The target is a DUF86 domain-containing protein from Alphaproteobacteria.

Target sequence: MPSKASDPYRRLIDIRDNIRFAHSFVEGLTYEAFSGNLLVFYGVTRRLEIISEASRGLPAELKERHSHIQWSAIAGAGNVYRHDNVYRHDYEAVERRLIWGTIHERLPELLAVVEQELAGSSE

Starting binder: MTREEALRELADILPFIRRFMERRYRESGSGASPEEIERNIRNAQRQAIEAFRTDPRFRRYLD

In silico complex, binder last:
């Protein structure tokens, strides 16, 4: 293990920082501006990959304390390129809507949880 | 949001684009040839660099 990989504090920091990066990529954008910008799309998708991976390593009791978070959805968010419908001609539009929804609907709730847990750790 | 952080983000995104697209082609069942796949990956990487150069939020970090 390259660090104390089982350390939930480090994972919480990674999640927090990468949510903030994802939000900065989309700050001030309409959905239309977001969907037309490959840099923003890949930037936030990379951030989601990191967030998902870090979330999968969080302790089960931490997740149980915050059962309002859909942890399975967070864990899967980094696999935006995995789709059940591989033959749809609107595949890219579906991806962009899923990412946009995750950024604006799921990540703020997760950020609040992460910040709460980090504050508790420092006490 | 420093120049160094912005360049690091771009440097991280480019290999991610390749990983992302390679996995997408593999899982989608697309009939695209290896040459077509490589061309599309390089085009996406080029477009990301161009977006970085032209987006006002990032453009000022390039010299």
């Amino acid at each position: 293990m390259p660090s104390k990989a089982s350390d939930p504090y480090r994972r919480l920091i990674d999640i927090r920082d990468n949510i903030r990066f994802a939000h900065s990529f989309v700050e001030g954008l309409t959905y239309e501006a977001f969907s037309g910008n490959l840099l923003v799309f890949y930037g936030v998708t990379r951030r989601l990959e990191i967030i998902s991976e870090a979330s999968r390593g969080l302790p089960a009791e931490l997740k149980e304390r915050h059962s309002h978070i859909q942890w399975s959805a967070i864990a899967g968010a980094g696999n935006v390129y995995r789709h059940d419908n591989v033959y749809r001609h609107d595949y890219e539009a579906v991806e962009r809507r899923l990412i946009w929804g995750t950024i604006h609907e799921r990540l703020p709730e997760l950020l609040a949880v992460v910040e709460q847990e980090l504050a508790g750790s420092s006490e | 949001m420093t120049r160094e952080e912005a360049l690091r983000e771009l440097a991280d995104i480019l290999p991610f684009i390749r990983r992302f697209m390679e996995r997408r082609y593999r899982e989608s069942g697309s009939g695209a040839s290896p040459e077509e796949i490589e061309r599309n990956i390089r085009n996406a990487q080029r477009q990301a660099i161009e977006a970085f150069r032209t987006d006002p939020r990032f453009r000022r970090y390039l010299d």

Every structure and every shift in binding described here is a computational prediction, with no measurement to confirm it.

## Round 1: Ile17 and Phe52

Do p.Ile17Val and p.Phe52Tyr make this a weaker binder? Yes, it is predicted to be weaker. Originally, Ile17 rests against target Tyr42 and Phe52 against target Leu39. The variant has no reliable pose, so the shorter side chain and the added hydroxyl are both suspects. The start remains the working design.

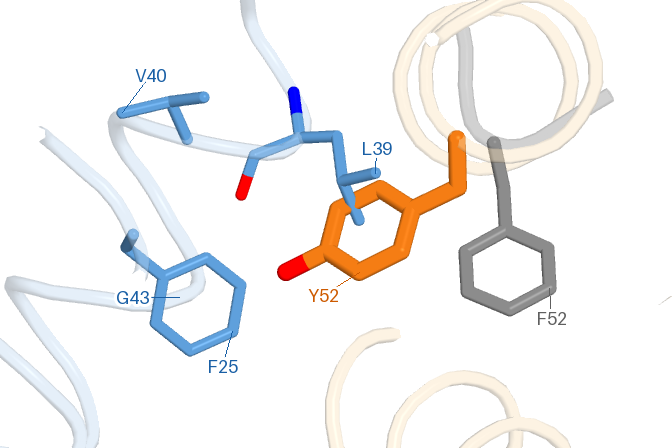
p.Phe52Tyr laid onto the earlier pose near Phe25, Leu39 and Val40, with the old side chain gray, the new one orange and target residues blue. Here and below, any dashes link polar atoms that lie close in one sampled model; the text goes by what most predictions agree on, which may be fewer bonds.

## Round 2: Phe16 and Phe52

Does the variant with p.Phe16Leu and p.Phe52Gln outperform the working design? No, it is predicted to fall far behind. Phe16 lies across target Tyr42, Thr45, Arg46 and Glu49, while Phe52 covers Leu39. Losing both rings probably strips away nonpolar contact, though the variant cannot be placed with confidence.

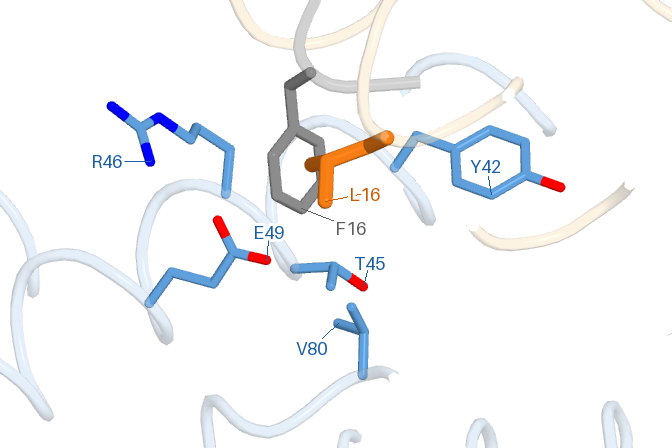
p.Phe16Leu beside target Tyr42, Thr45, Arg46 and Glu49.

## Round 3: Arg57

How would you describe the impact of p.Arg57Tyr on binding? Negative, the prediction says. From a binder loop, Arg57 hydrogen-bonds to the backbone of target Phe25 and leans on Leu29. A stiffer tyrosine may be a poor stand-in, but its pose is too uncertain to tell.

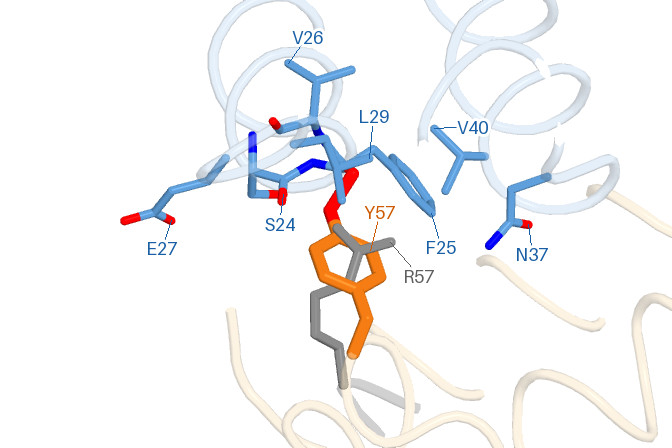
p.Arg57Tyr near target Ser24, Phe25 and Leu29.

## Round 4: Gln47

Does p.Gln47Val weaken binding? Yes, in the model it does. Gln47, on the binder's second helix, touches target Leu38. Valine is shorter and less comfortable in helices, and either could matter, though no dependable pose emerges.

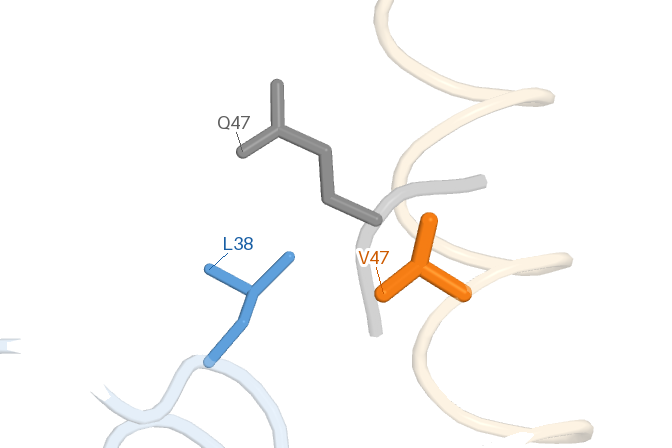
p.Gln47Val beside target Leu38.

## Round 5: Glu22 and Ala51

Does the variant with p.Glu22Ser and p.Ala51Thr beat the working design? Yes, it is predicted to bind better, and both changes carry forward. Position 22 has no lasting target contact either way. Ala51 only grazes target Asn37 and Leu39, whereas Thr51 settles against Leu39, which binder Ile13 now reaches too. Snugger packing is a plausible cause, but neither change is tested alone.

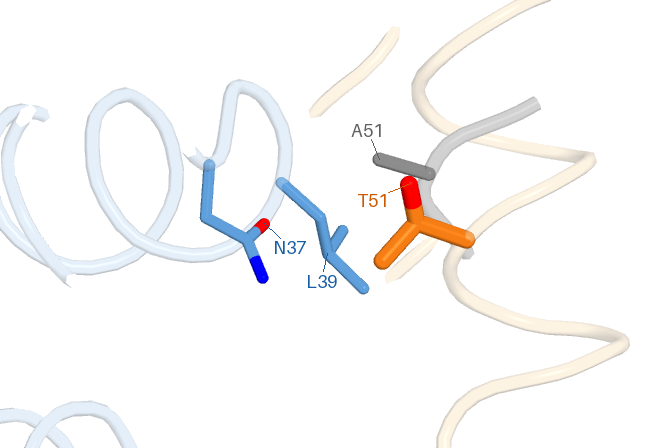
p.Ala51Thr beside target Asn37 and Leu39.

## Round 6: Asp12 and Ala48

What impact do p.Asp12Asn and p.Ala48Phe have? Most likely a strongly negative one. Asp12 forms salt bridges with target Arg46 and Arg47, which neutral asparagine cannot do. Ala48 sits against target Leu39, where a ring may not fit. With no trustworthy pose, the two effects stay tangled.

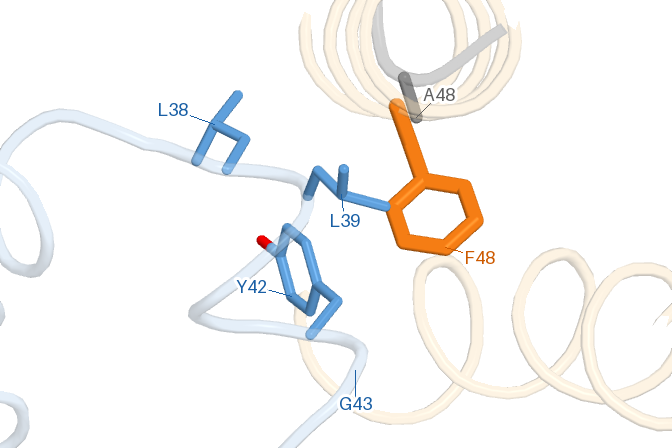
p.Ala48Phe near target Leu38, Leu39, Tyr42 and Gly43.

## Round 7: Asp12

Does p.Asp12Ser make a weaker binder? No, predicted binding is about the same. Serine still touches target Arg46 but gives up both salt bridges. Binder Glu9 picks up one with Arg46, which may compensate. The working design keeps Asp12, though its charge looks dispensable.

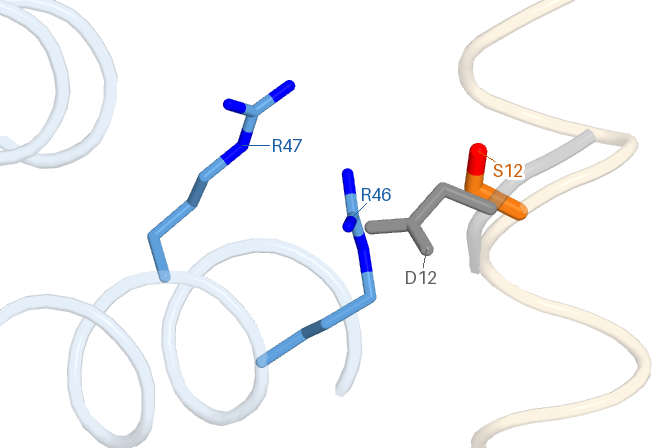
p.Asp12Ser beside target Arg46 and Arg47.

## Round 8: Thr51

Does the p.Thr51Pro variant outperform the working design? No, it is expected to do much worse. Proline still touches target Leu39, but binder Ile13 loses contact with target Gly43. Proline lacks the backbone NH that helices use for hydrogen bonding, so it may distort the second helix.

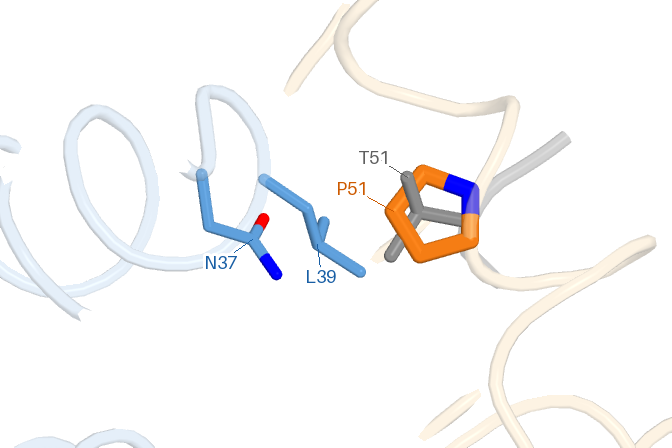
p.Thr51Pro beside target Asn37 and Leu39.

## Round 9: Arg18 and Gln47

How do p.Arg18Val and p.Gln47Arg affect binding? Negatively, most likely. Position 18 stays clear of the target, and the new arginine touches target Leu38 as glutamine does. Elsewhere, binder Ile13 loses target Leu39, and binder Arg23 approaches the like-charged target Arg82. These shifts may contribute, but cannot be pinned on either change.

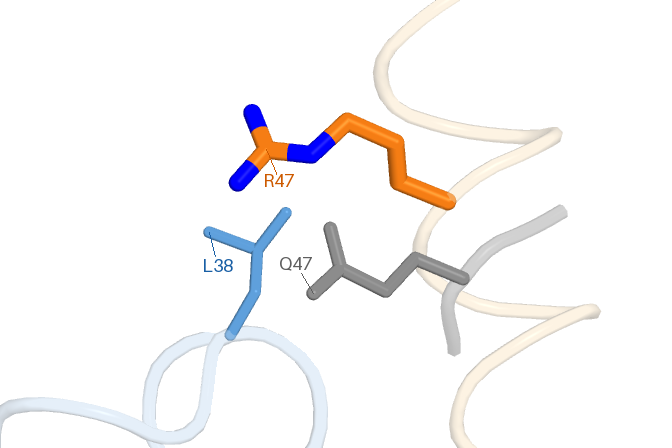
p.Gln47Arg beside target Leu38.

## Round 10: Phe16 and Ala48

Do p.Phe16Leu and p.Ala48Leu weaken the binder? Yes, sharply, according to the prediction. One removes the ring lying on target Tyr42, Thr45 and Arg46, and the other adds bulk against target Leu39. The pose is unresolved, and each change has already appeared in a poor pair or at a position involved in one.

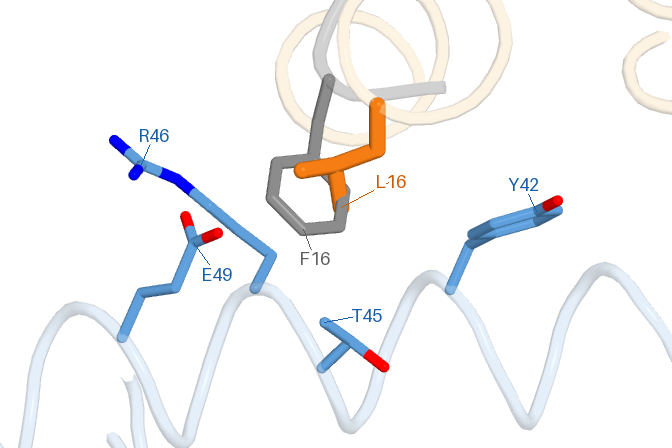
p.Phe16Leu near target Tyr42, Thr45, Arg46 and Glu49.

## Round 11: Ala48

Does the p.Ala48Glu variant outperform the working design? No, its predicted binding is far worse, with no convincing pose. Alanine's methyl group meets target Leu39, an unwelcoming neighbor for a charge. Since phenylalanine and leucine also fare badly here, albeit in pairs, lack of room is the simplest shared explanation.

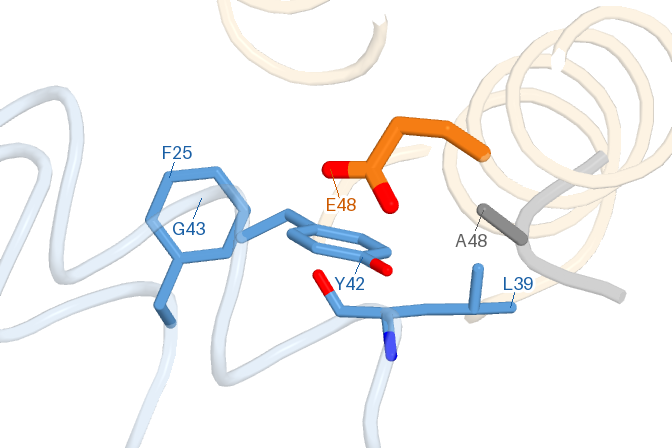
p.Ala48Glu near target Phe25, Leu39, Tyr42 and Gly43.

## Round 12: Ile17

How would you describe the impact of p.Ile17Met? Positive, most likely, and it joins the working design. Methionine keeps isoleucine's contact with target Tyr42, while binder Ile13 gains Tyr42 and binder Arg24 gains target Tyr91. The longer, unbranched side chain may let the first helix seat more closely.

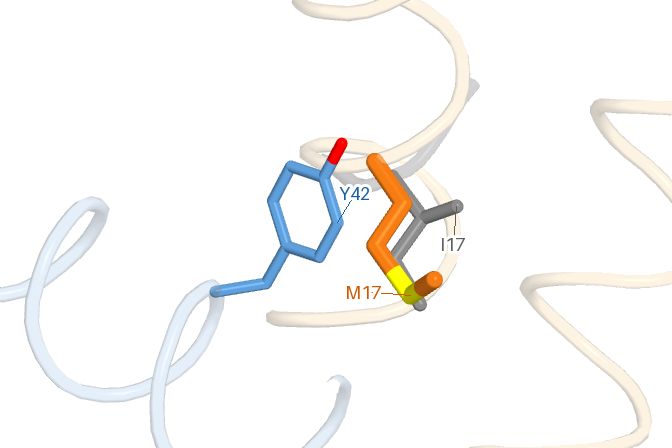
p.Ile17Met beside target Tyr42.

## Round 13: Arg19

Does p.Arg19Ser make a weaker binder? Yes, the model expects so. Arg19 forms a salt bridge with target Glu49 while sitting near the positive Arg46. Serine reaches neither, and binder Arg57 also loses its hydrogen bond to target Ser24. The salt bridge seems to outweigh the nearby repulsion.

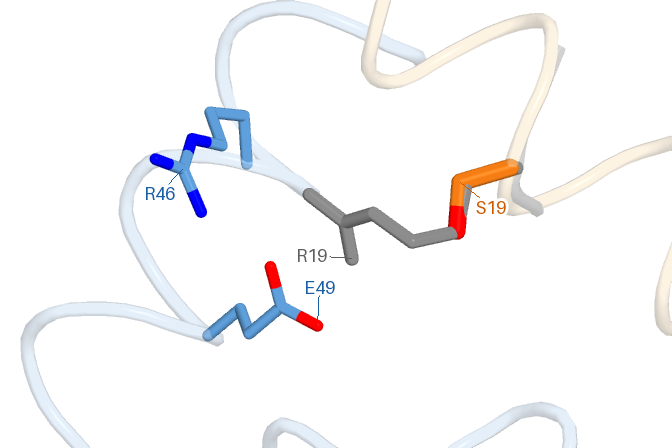
p.Arg19Ser near target Arg46 and Glu49.

## Round 14: Ala48 and Phe58

Does the variant with p.Ala48Gln and p.Phe58Trp outdo the working design? No, it is predicted to trail badly. Gln48 keeps touching target Leu39 and adds a hydrogen bond to its backbone. Trp58 retains phenylalanine's contacts with target Phe25 and Leu39 but loses Val40. Either larger residue could be crowding this patch.

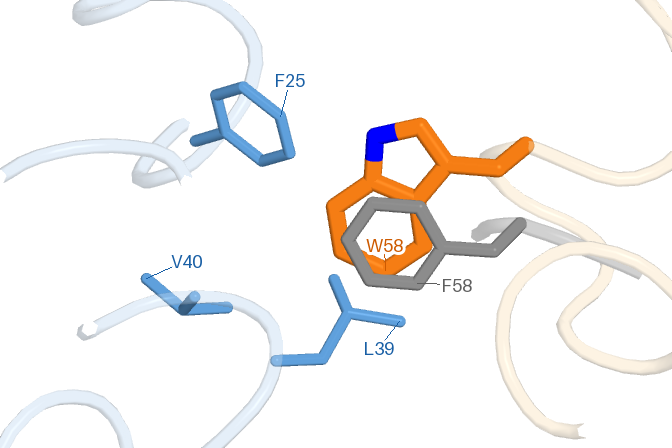
p.Phe58Trp beside target Phe25, Leu39 and Val40.

## Round 15: Arg60

What is the impact of p.Arg60Lys? Negligible, most likely. The change preserves the positive charge at a loop position where neither residue steadily touches the target. Arg60 stays.

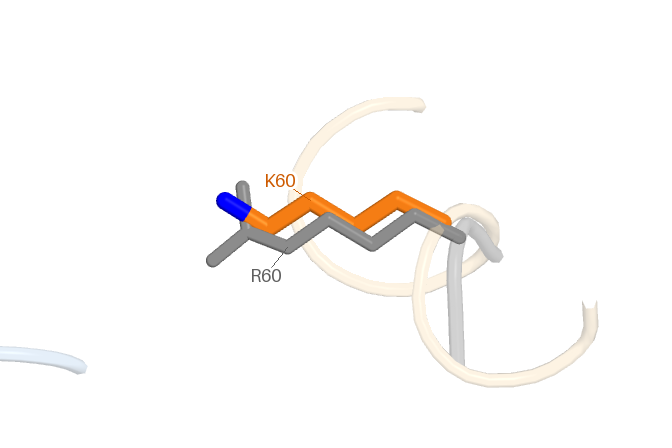
p.Arg60Lys, with no target residue close enough to draw.

## Round 16: Met1 and Arg57

Do p.Met1Phe and p.Arg57Tyr weaken binding? Yes, by a wide predicted margin. Phe1 extends methionine's contact with target Phe21 to Ser24 and Phe25. Tyr57 keeps arginine's hydrogen bonds to the backbone of target Ser24 and Phe25, adds one to Glu27 and leans on Phe25. These richer contacts do not explain the drop, although p.Arg57Tyr also hurts alone in round 3.

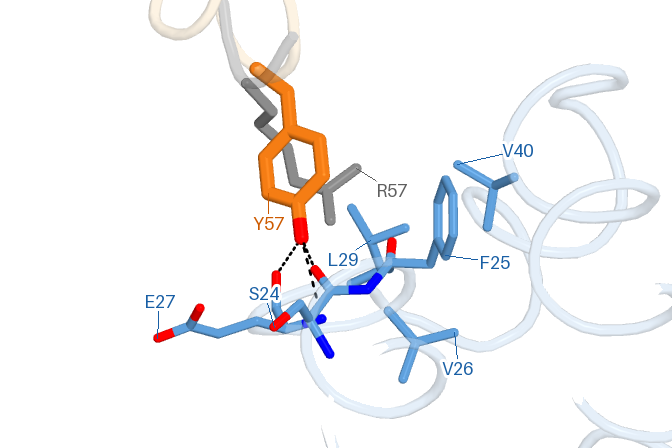
p.Arg57Tyr beside target Ser24, Phe25 and Glu27.

## Round 17: Met17 and Ser28

Does the variant with p.Met17Ala and p.Ser28Tyr outperform the working design? No, it is computed to be much weaker. Ser28 only brushes target Val86, while Tyr28 rests on target Tyr81 and hydrogen-bonds to its backbone. Ala17 still touches target Tyr42, but offers far less surface than methionine. That loss would fit the other results at position 17, though Tyr28 may share the blame.

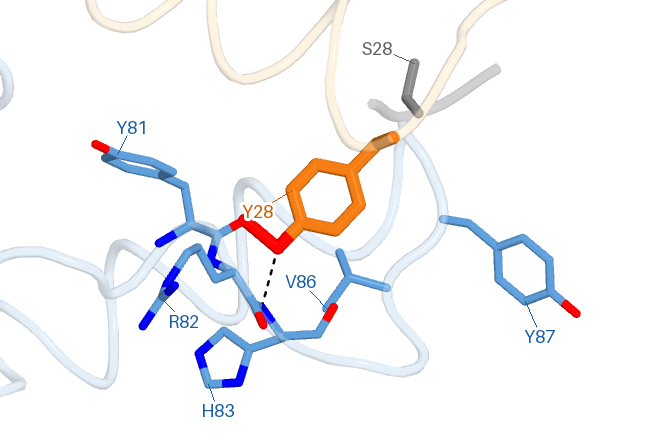
p.Ser28Tyr near target Tyr81, His83 and Val86.

## Round 18: Pro15

How would you describe the impact of p.Pro15Ala? Positive, the prediction says, so the working design takes it on. Neither residue makes sustained contact with the target, yet binder Ile13 now reaches target Phe25. Replacing proline with helix-friendly alanine probably steadies the first helix and the interface side chains it carries.

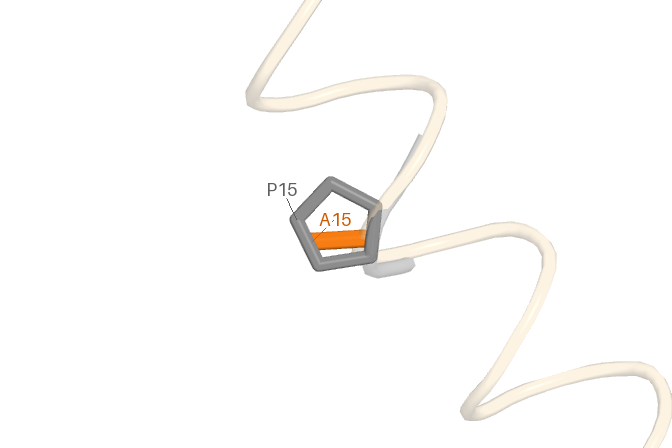
p.Pro15Ala, with no target residue near enough to show.

## Round 19: Arg24 and Arg57

Do p.Arg24Tyr and p.Arg57His make a weaker binder? Yes, a much weaker one in the model. Tyr24 touches target Val86 and Tyr91 and avoids arginine's repulsion with Arg96, but forfeits salt bridges to Glu92 and Glu95. His57 keeps the hydrogen bond to the backbone of target Ser24 and loses the one to Phe25. Both losses plausibly count.

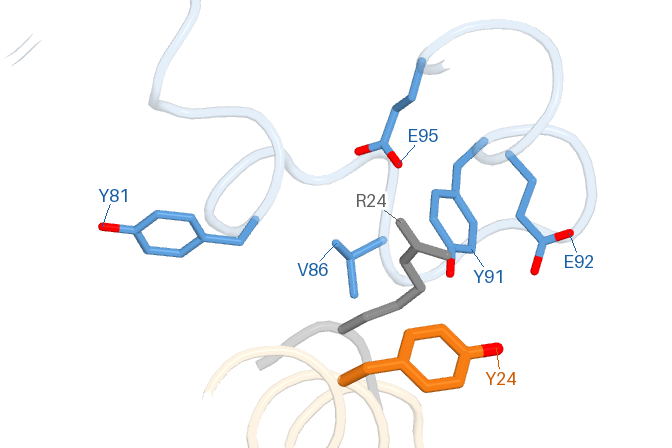
p.Arg24Tyr near target Val86, Tyr91, Glu92 and Glu95.

## What the target wants

The best design overall carries p.Pro15Ala, p.Ile17Met, p.Glu22Ser and p.Ala51Thr. It has a confidently modelled interface and is predicted to bind far better than the start.

Final binder: MTREEALRELADILAFMRRFMSRRYRESGSGASPEEIERNIRNAQRQAIETFRTDPRFRRYLD

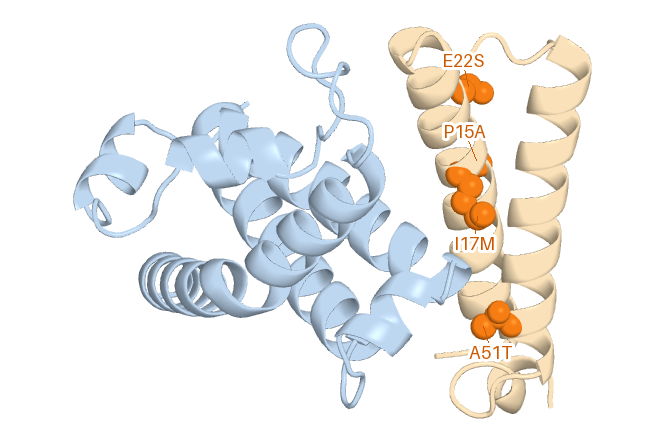
The final complex, with the target pale blue, the binder pale orange and side chains that differ from the start as orange spheres.

The predictions favor nonpolar cover for the target's Phe25, Leu39 and Tyr42. On the binder's first helix, that comes from Ile13, the rings of Phe16 and Phe20, Met21 and a long, flexible Met17. Around target Leu39, they favor a small Ala48 with Thr51, Phe52 and Phe58, and Gln47 beside target Leu38. Several of these preferences rest on paired changes, and Ile13, Phe20 and Met21 are never varied.

Around this core, the models favor binder Arg19 facing target Glu49, Arg24 facing Glu92 and Glu95, and Arg57 bonding to the backbone of Ser24 and Phe25. Binder Glu9 and Asp12 meet the target's Arg46 and Arg47 patch, although serine serves about as well at position 12.

The predictions argue against proline at helical positions 15 and 51, anything larger than alanine at 48, a shorter side chain at 17, and trading the interface arginines for rings, even when a ring adds contacts.